# Minibinder design against a Bacteroidota redoxin

Target, redoxin from Bacteroidota: MIKNVRSIFILLLATSVFSVSYRGKDSHIEGISIGDIAPSFTLQENGQEVNLKELQGKMVLLSFWAGYDATSRLRNATVCHAVRNRANRIKIVSVSFDDYQSVFEEIIKTDRISSEENCYVDRFDRTSELYKAYQLERGFRNYLLNERGEIMAKDVTPAQLQAYLN

Starting minibinder: GKMYTITVTFPSKEQAEKFAKTVERRLEAKEEAEELGIELKPVPGDLLTLLAQKAGEGGARVLSVEGNKVKLLVDEESKKILKKYFEVEE

This is the structural model for those sequences.
Amino acid sequence: MIKNVRSIFILLLATSVFSVSYRGKDSHIEGISIGDIAPSFTLQENGQEVNLKELQGKMVLLSFWAGYDATSRLRNATVCHAVRNRANRIKIVSVSFDDYQSVFEEIIKTDRISSEENCYVDRFDRTSELYKAYQLERGFRNYLLNERGEIMAKDVTPAQLQAYLN
Amino acid sequence: GKMYTITVTFPSKEQAEKFAKTVERRLEAKEEAEELGIELKPVPGDLLTLLAQKAGEGGARVLSVEGNKVKLLVDEESKKILKKYFEVEE
């Protein structure tokens, strides 16, 4: 009797841990871990809505940043420029969390990051579901997605990004 | 140049934390940009962000964050500017 109860609890705990690991590995659950399907969201681009899922078919560099976070701003600029001439291989999704549209617009002009061929640039606020889904209160970062929208790498440098594309 | 230890009082804990983080992130970015041989040009922002960026460019260091207060090591220019906008204790 007591052994059966302990075995049930152990089995339930093991099943829970296994189910979480199994679902994260084999079911391609949405999440922010390597191998997960990156949480989807919709961008505004030239008056049209573009869902992140619609960008599948090519690699995607997903970069989260803000002007008030100089490190993430620098990384956004450098990784975006590293692959600008590789539009046939990779799409860029650059998302700012600056509090003001005019500040965002001046930064992308200054850093020469514009909504051009395969480059999607937008601004969201920190109350958005996007901010929560990527846990950006813990810090801004970037993600490299494969052609199926799965996270291949986090916090990639310009050099690492070039290596993925060669 | 001479560095000063000051304590700056902000209207809220959130603003103090944002100021401190912005100072630290700007200093880190400046160092990384120098290693890469690129210029990280100044950009606009709200007043809090601009003051933190300027302090970080001047080599400011965050010594501690306690509630709505940030203890800083700063140069004379940054001290003078921060006194214009916030309560500063030396």
């Amino acid at each position: 009797m007591i052994k059966n109860v302990r075995s049930i609890f152990i089995l339930l705990l093991a099943t829970s841990v296994f189910s979480v690991s199994y679902r994260g590995k084999d079911s391609h659950i949405e999440g922010i871990s390597i191998g997960d399907i990156a949480p989807s969201f919709t961008l505004q681009e030239n008056g049209q809505e573009v869902n992140l899922k619609e960008l599948q078919g090519k690699m995607v560099l997903l970069s989260f940043w803000a002007g008030y976070d100089a490190t993430s701003r620098l990384r956004n600029a450098t990784v975006c420029h590293a692959v600008r001439n590789r539009a046939n291989r990779i799409k860029i999704v650059s998302v700012s969390f600056d509090d003001y549209q005019s500040v965002f617009e001046e930064i992308i002009k200054t850093d020469r990051i514009s909504s051009e061929e395969n480059c999607y640039v937008d601004r969201f606020d920190r109350t958005s579901e996007l901010y929560k889904a990527y846990q950006l209160e813990r810090g801004f970062r970037n993600y490299l997605l494969n052609e199926r929208g799965e996270i291949m790498a986090k916090d990639v440098t310009p050099a690492q990004l070039q290596a993925y594309l060669n | 140049g001479k560095m000063y230890t000051i304590t700056v009082t902000f209207p809220s804990k959130e603003q103090a934390e944002k100021f401190a983080k912005t100072v630290e992130r700007r200093l880190e970015a400046k160092e990384e940009a120098e290693e890469l041989g690129i210029e990280l040009k100044p950009v606009p922002g709200d007043l809090l962000t601009l003051l933190a960026q300027k302090a970080g460019e001047g080599g400011a260091r965050v010594l501690s964050v306690e509630g709505n207060k940030v203890k800083l090591l700063v140069d004379e220019e940054s001290k003078k500017i921060l006194k214009k906008y916030f309560e500063v204790e030396e």

All structures and binding effects described here are computational predictions, not measurements.

1. The first mutant combines K18→L and K41→Y in the binder. K18, in helix 1, grazes target D99, while loop residue K41 rests on target T110 and makes a backbone hydrogen bond to target R73. The pair is predicted to weaken binding sharply, so the starting design remains the parent sequence, the best so far. No reliable pose emerges, and this mutant alone cannot separate the swaps.

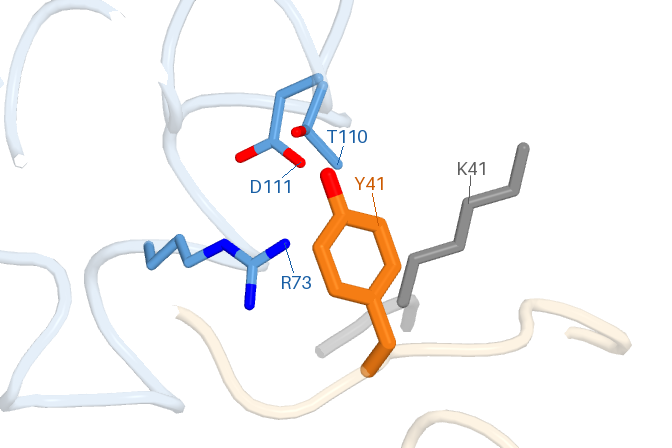
K41→Y overlaid on the parent's pose, with the old side chain gray, the new one orange and target R73, T110 and D111 blue. Here and below, any dashes link polar atoms that lie close in one sampled model; the description keeps to bonds found in a majority of the models.

2. E32→H replaces a helix 1 glutamate that lies against target L74 and forms a salt bridge with target R75. The mutant is a far poorer predicted binder and cannot be placed with confidence. Histidine lacks the negative charge that suits R75, and its ring may also fit badly.

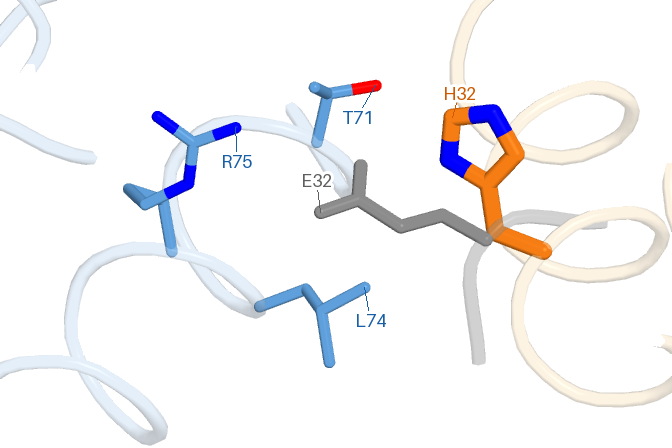
E32→H overlaid on the parent's pose, near target T71, L74 and R75.

3. E32→Q exchanges the same glutamate, the partner of target L74 and R75, for its neutral amide. Affinity is expected to drop. Q32 only brushes L74 and the salt bridge is gone, although binder E28 and A29 now lean on target T71. Since the shape hardly changes, the charge probably matters.

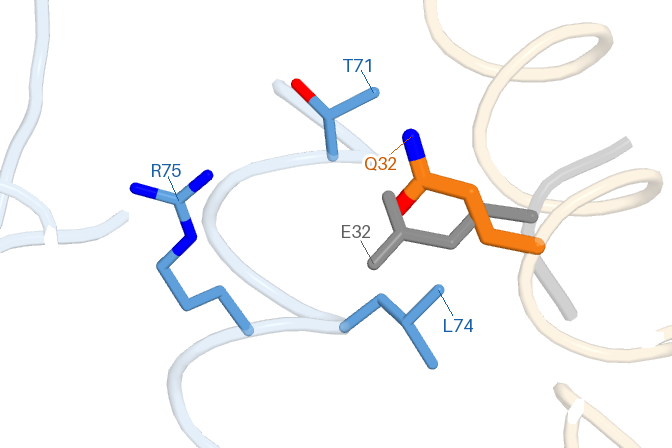
E32→Q with target T71, L74 and R75.

4. V43→F comes with I81→L. Loop residue V43 nestles among target R73, I107 and T110, while I81, in helix 3, has no lasting target contact. The mutant underperforms badly in silico, with no dependable pose. Phenylalanine may overfill the valine's site, but an effect of I81→L cannot be excluded.

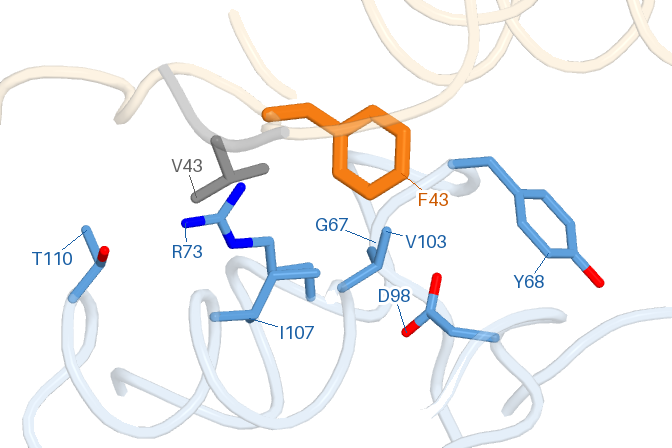
V43→F among target residues including R73, V103, I107 and T110.

5. K41→Y now appears alone, changing the lysine that contacts target R73 and T110. It is predicted to destabilize the complex greatly and yields no trustworthy pose, so it could by itself account for mutant 1. Tyrosine keeps the backbone atoms, but its ring may displace the loop, and the lysine's charge may suit nearby target D111.

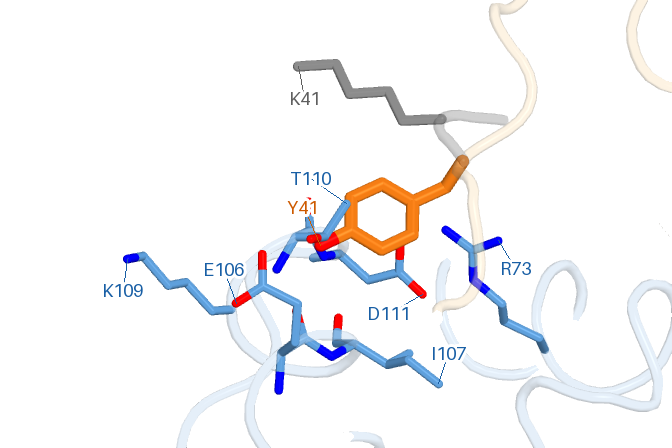
K41→Y overlaid on the parent's pose, near target R73, E106, T110 and D111.

6. E28→R and D46→K turn two binder acids into bases. E28, in helix 1, just reaches target T71, and loop residue D46 sits near the similarly charged target D99. Predicted binding is much weaker, and the pose is uncertain. Any relief of repulsion at D99 is apparently outweighed, though neither swap can be singled out.

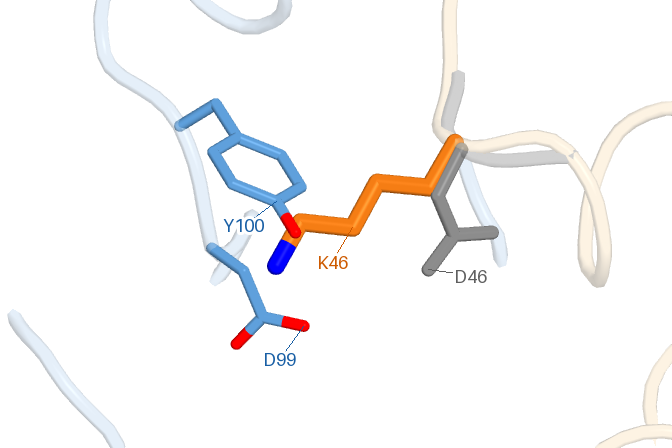
D46→K overlaid on the parent's pose, near target D99 and Y100.

7. R26→L alters a helix 1 arginine that touches target A70 and lies close to the positive target R73. The swap is expected to reduce affinity substantially. No convincing pose results, and the contacts do not explain why removing a like charge costs so much.

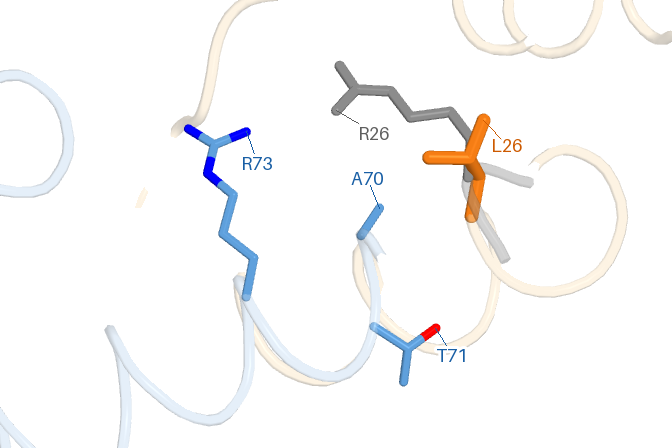
R26→L overlaid on the parent's pose, near target A70, T71 and R73.

8. A29→L enlarges a helix 1 residue that sits against target A70. This mutant is predicted to bind far more weakly and has no well-defined pose. Contact between two alanines implies a close approach, probably leaving no room for leucine.

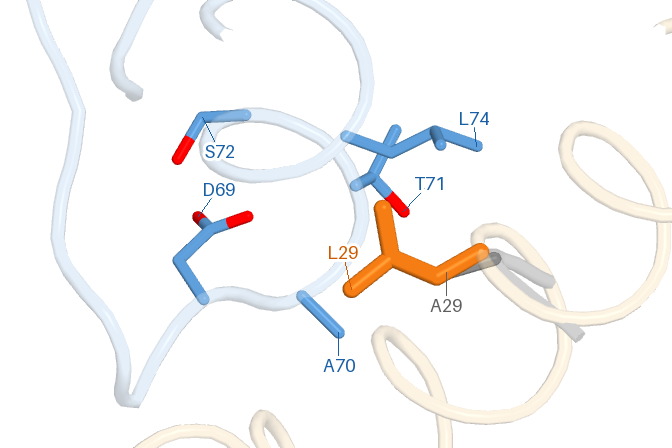
A29→L overlaid on the parent's pose, near target D69, A70, T71 and L74.

9. A33→V acts one turn further along, where the binder meets target L74. In silico it falls far behind the parent sequence, with no reliable placement. Valine branches close to the backbone, which may both crowd L74 and strain the helix.

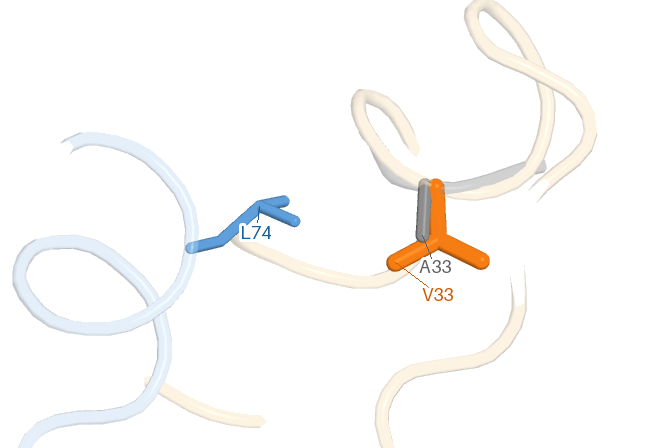
A33→V beside target L74.

10. K21→F replaces a helix 1 lysine that makes only glancing contact with target D69. The swap is predicted to strengthen binding markedly, and the mutant becomes the parent sequence. F21 lies against D69, and binder E32 gains packing with target R75. A rigid ring probably covers this surface better than a flexible lysine, despite giving up a charge that complements D69.

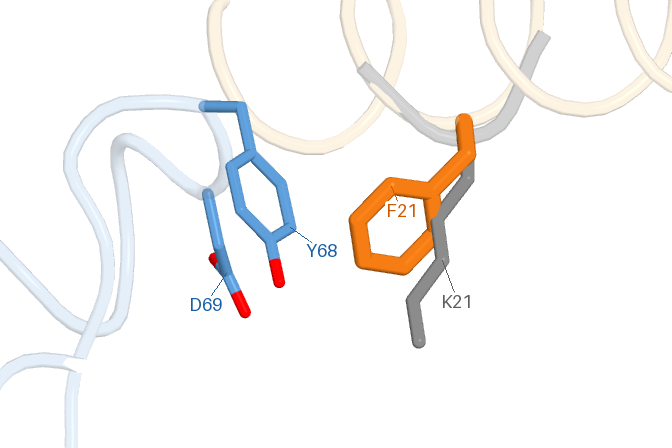
K21→F with target Y68 and D69.

11. G45→Q is paired with F86→L. Loop residue G45 hardly reaches target V103, and F86 has no persistent target contact. The mutant is a better predicted binder, and both swaps carry forward. Q45 rests on target Y100 and V103, while binder V43 trades its contact with R73 for V103 and E106. L86 still makes no steady contact. Glutamine plausibly fills a gap, but the swaps are not tested separately.

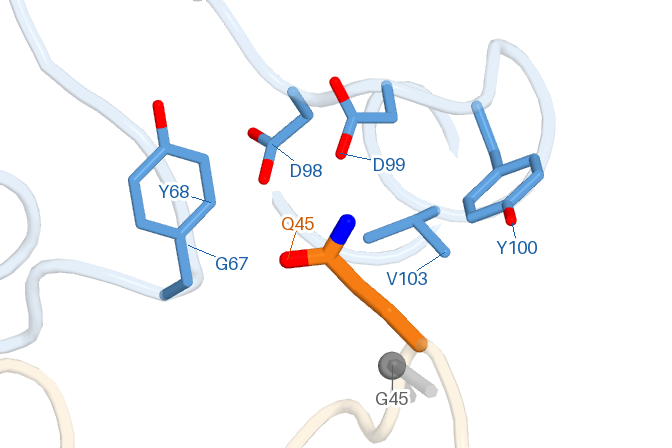
G45→Q among target residues including G67, Y68, Y100 and V103.

12. E28→W changes a binder glutamate that now hydrogen-bonds to target T71. A large loss of affinity is expected, and no credible pose is found. Tryptophan cannot accept that bond as a carboxylate does, and it may be too bulky here.

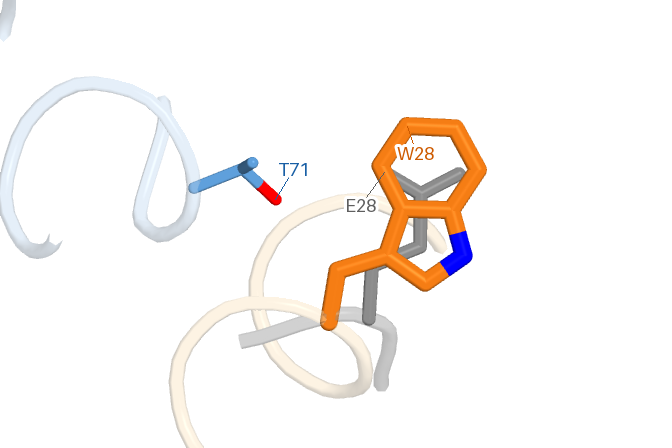
E28→W overlaid on the parent's pose, beside target T71.

13. Q45→K puts a charge on the loop position touching target Y100 and V103. It is predicted to destabilize the complex severely. K45 leaves those partners for target Y68 and comes close to target R126. Repulsion from that arginine, together with the lost packing, is the likely cause.

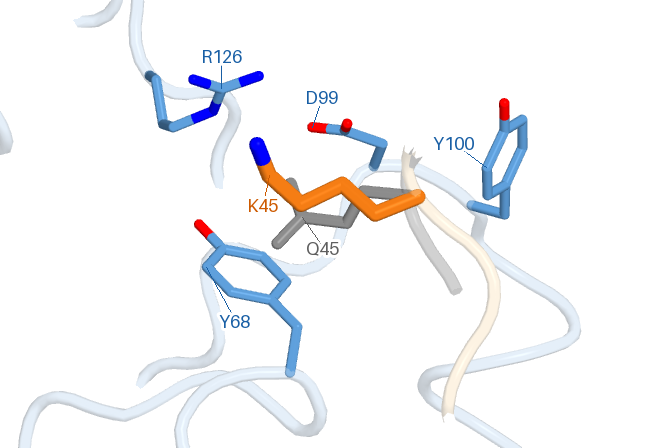
Q45→K with the old binder overlaid on the new pose, near target Y68, D99, Y100 and R126.

14. A29→G and K41→R change the binder's contact with target A70 and its contacts with target R73 and T110, respectively. The mutant underperforms by a wide margin in silico and lacks a dependable pose. Glycine may loosen the helix and remove packing, or arginine may be too large for the loop site. Neither is tested alone.

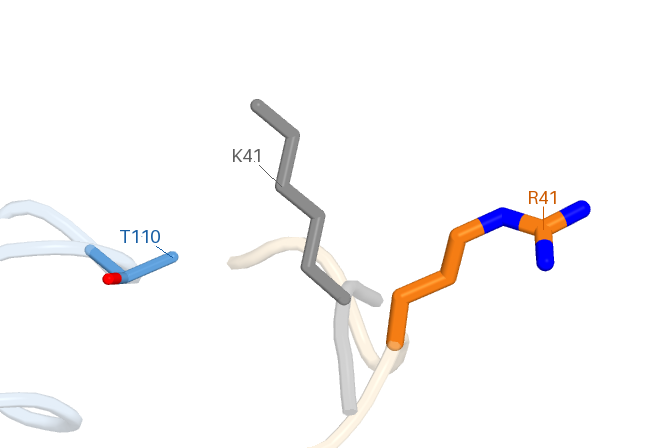
K41→R overlaid on the parent's pose, beside target T110.

15. L40→M changes a loop leucine lying across target R73 and L74. The result is a poorer predicted binder. M40 keeps both partners and also reaches target A70, while binder V43 loses target V103. The more flexible methionine may seat the loop less firmly despite its added reach.

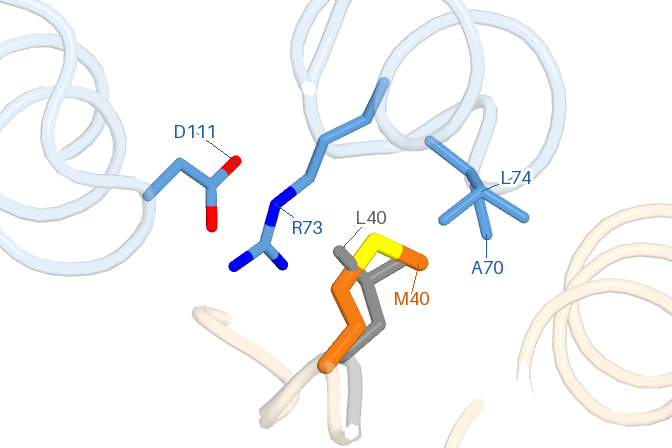
L40→M with target A70, R73, L74 and D111.

16. L47→P alters a helix 2 residue with no sustained target contact. It is expected to enhance affinity and joins the parent sequence. P47 makes no steady contact either, but binder E28 gains a salt bridge with target R75, and binder R26 moves away from target R73. In exchange, binder R25 nears R75 and Q45 leaves target Y100. Proline may stiffen the junction between loop and helix, adjusting the fit indirectly.

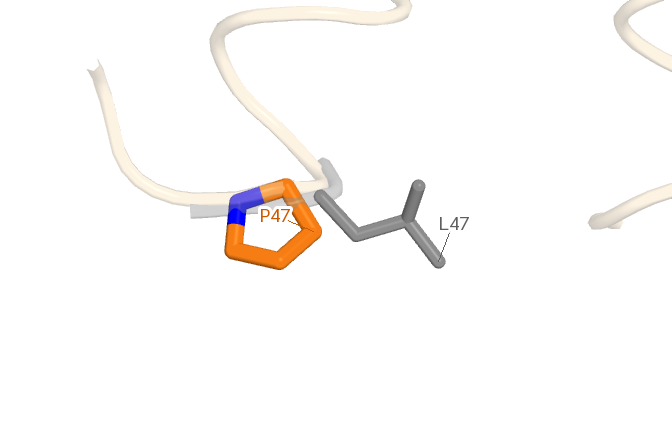
L47→P, with no target residue close enough to be drawn.

17. F21→K and P47→L restore two starting residues. F21 currently rests on target Y68 and D69, while P47 has no lasting target contact. The pair is predicted to weaken binding greatly. Neither K21 nor L47 holds a target contact, and the salt bridge from binder E28 to target R75 disappears. This agrees with mutants 10 and 16, without showing how the loss divides between the swaps.

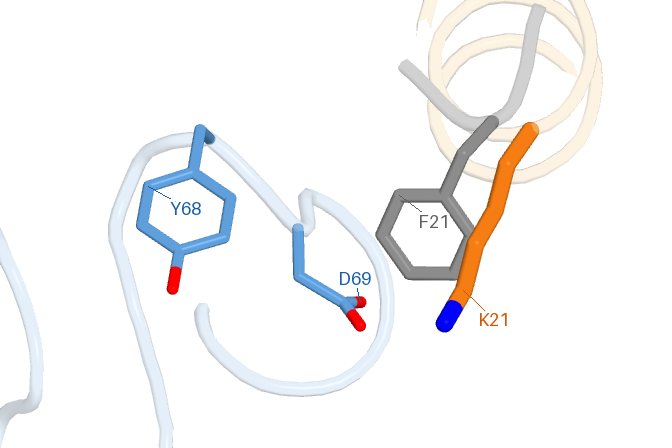
F21→K with target Y68 and D69.

The best design overall is mutant 16, which carries K21→F, G45→Q, L47→P and F86→L. It has a confidently modelled interface and is a far better predicted binder than the starting design.

Final sequence: GKMYTITVTFPSKEQAEKFAFTVERRLEAKEEAEELGIELKPVPQDPLTLLAQKAGEGGARVLSVEGNKVKLLVDEESKKILKKYLEVEE

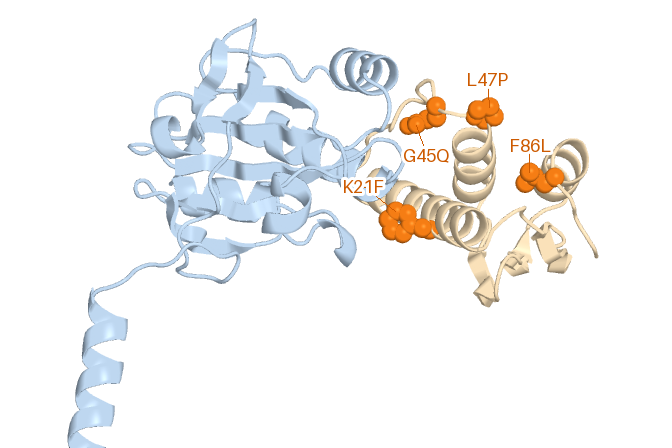
The final complex, with the target pale blue, the binder pale orange and side chains that differ from the start as orange spheres.

For this target, the predictions favor a binder helix fitted closely to target residues 68 to 75. Binder position 21 suits an aromatic ring over Y68 and D69, and R25 supplies a salt bridge to D69 and a backbone hydrogen bond to T71. Binder positions 28 and 32 suit glutamates facing R75, while 29 and 33 suit alanines against A70 and L74. Arginine is preferred to leucine at 26, for unclear reasons.

In the binder's loop, the predictions favor leucine at 40 over target R73 and L74, lysine at 41 beside T110, and probably compact valine at 43 against I107. Position 45 suits neutral glutamine, which in the final model hydrogen-bonds to the backbone of target G67, and proline at 47 appears to help from outside the interface. The changes they disfavor are larger side chains at binder positions 29 and 33, bulky rings at 28 and 41, loss of the negative charge at 32, and a positive charge at 45 near target R126.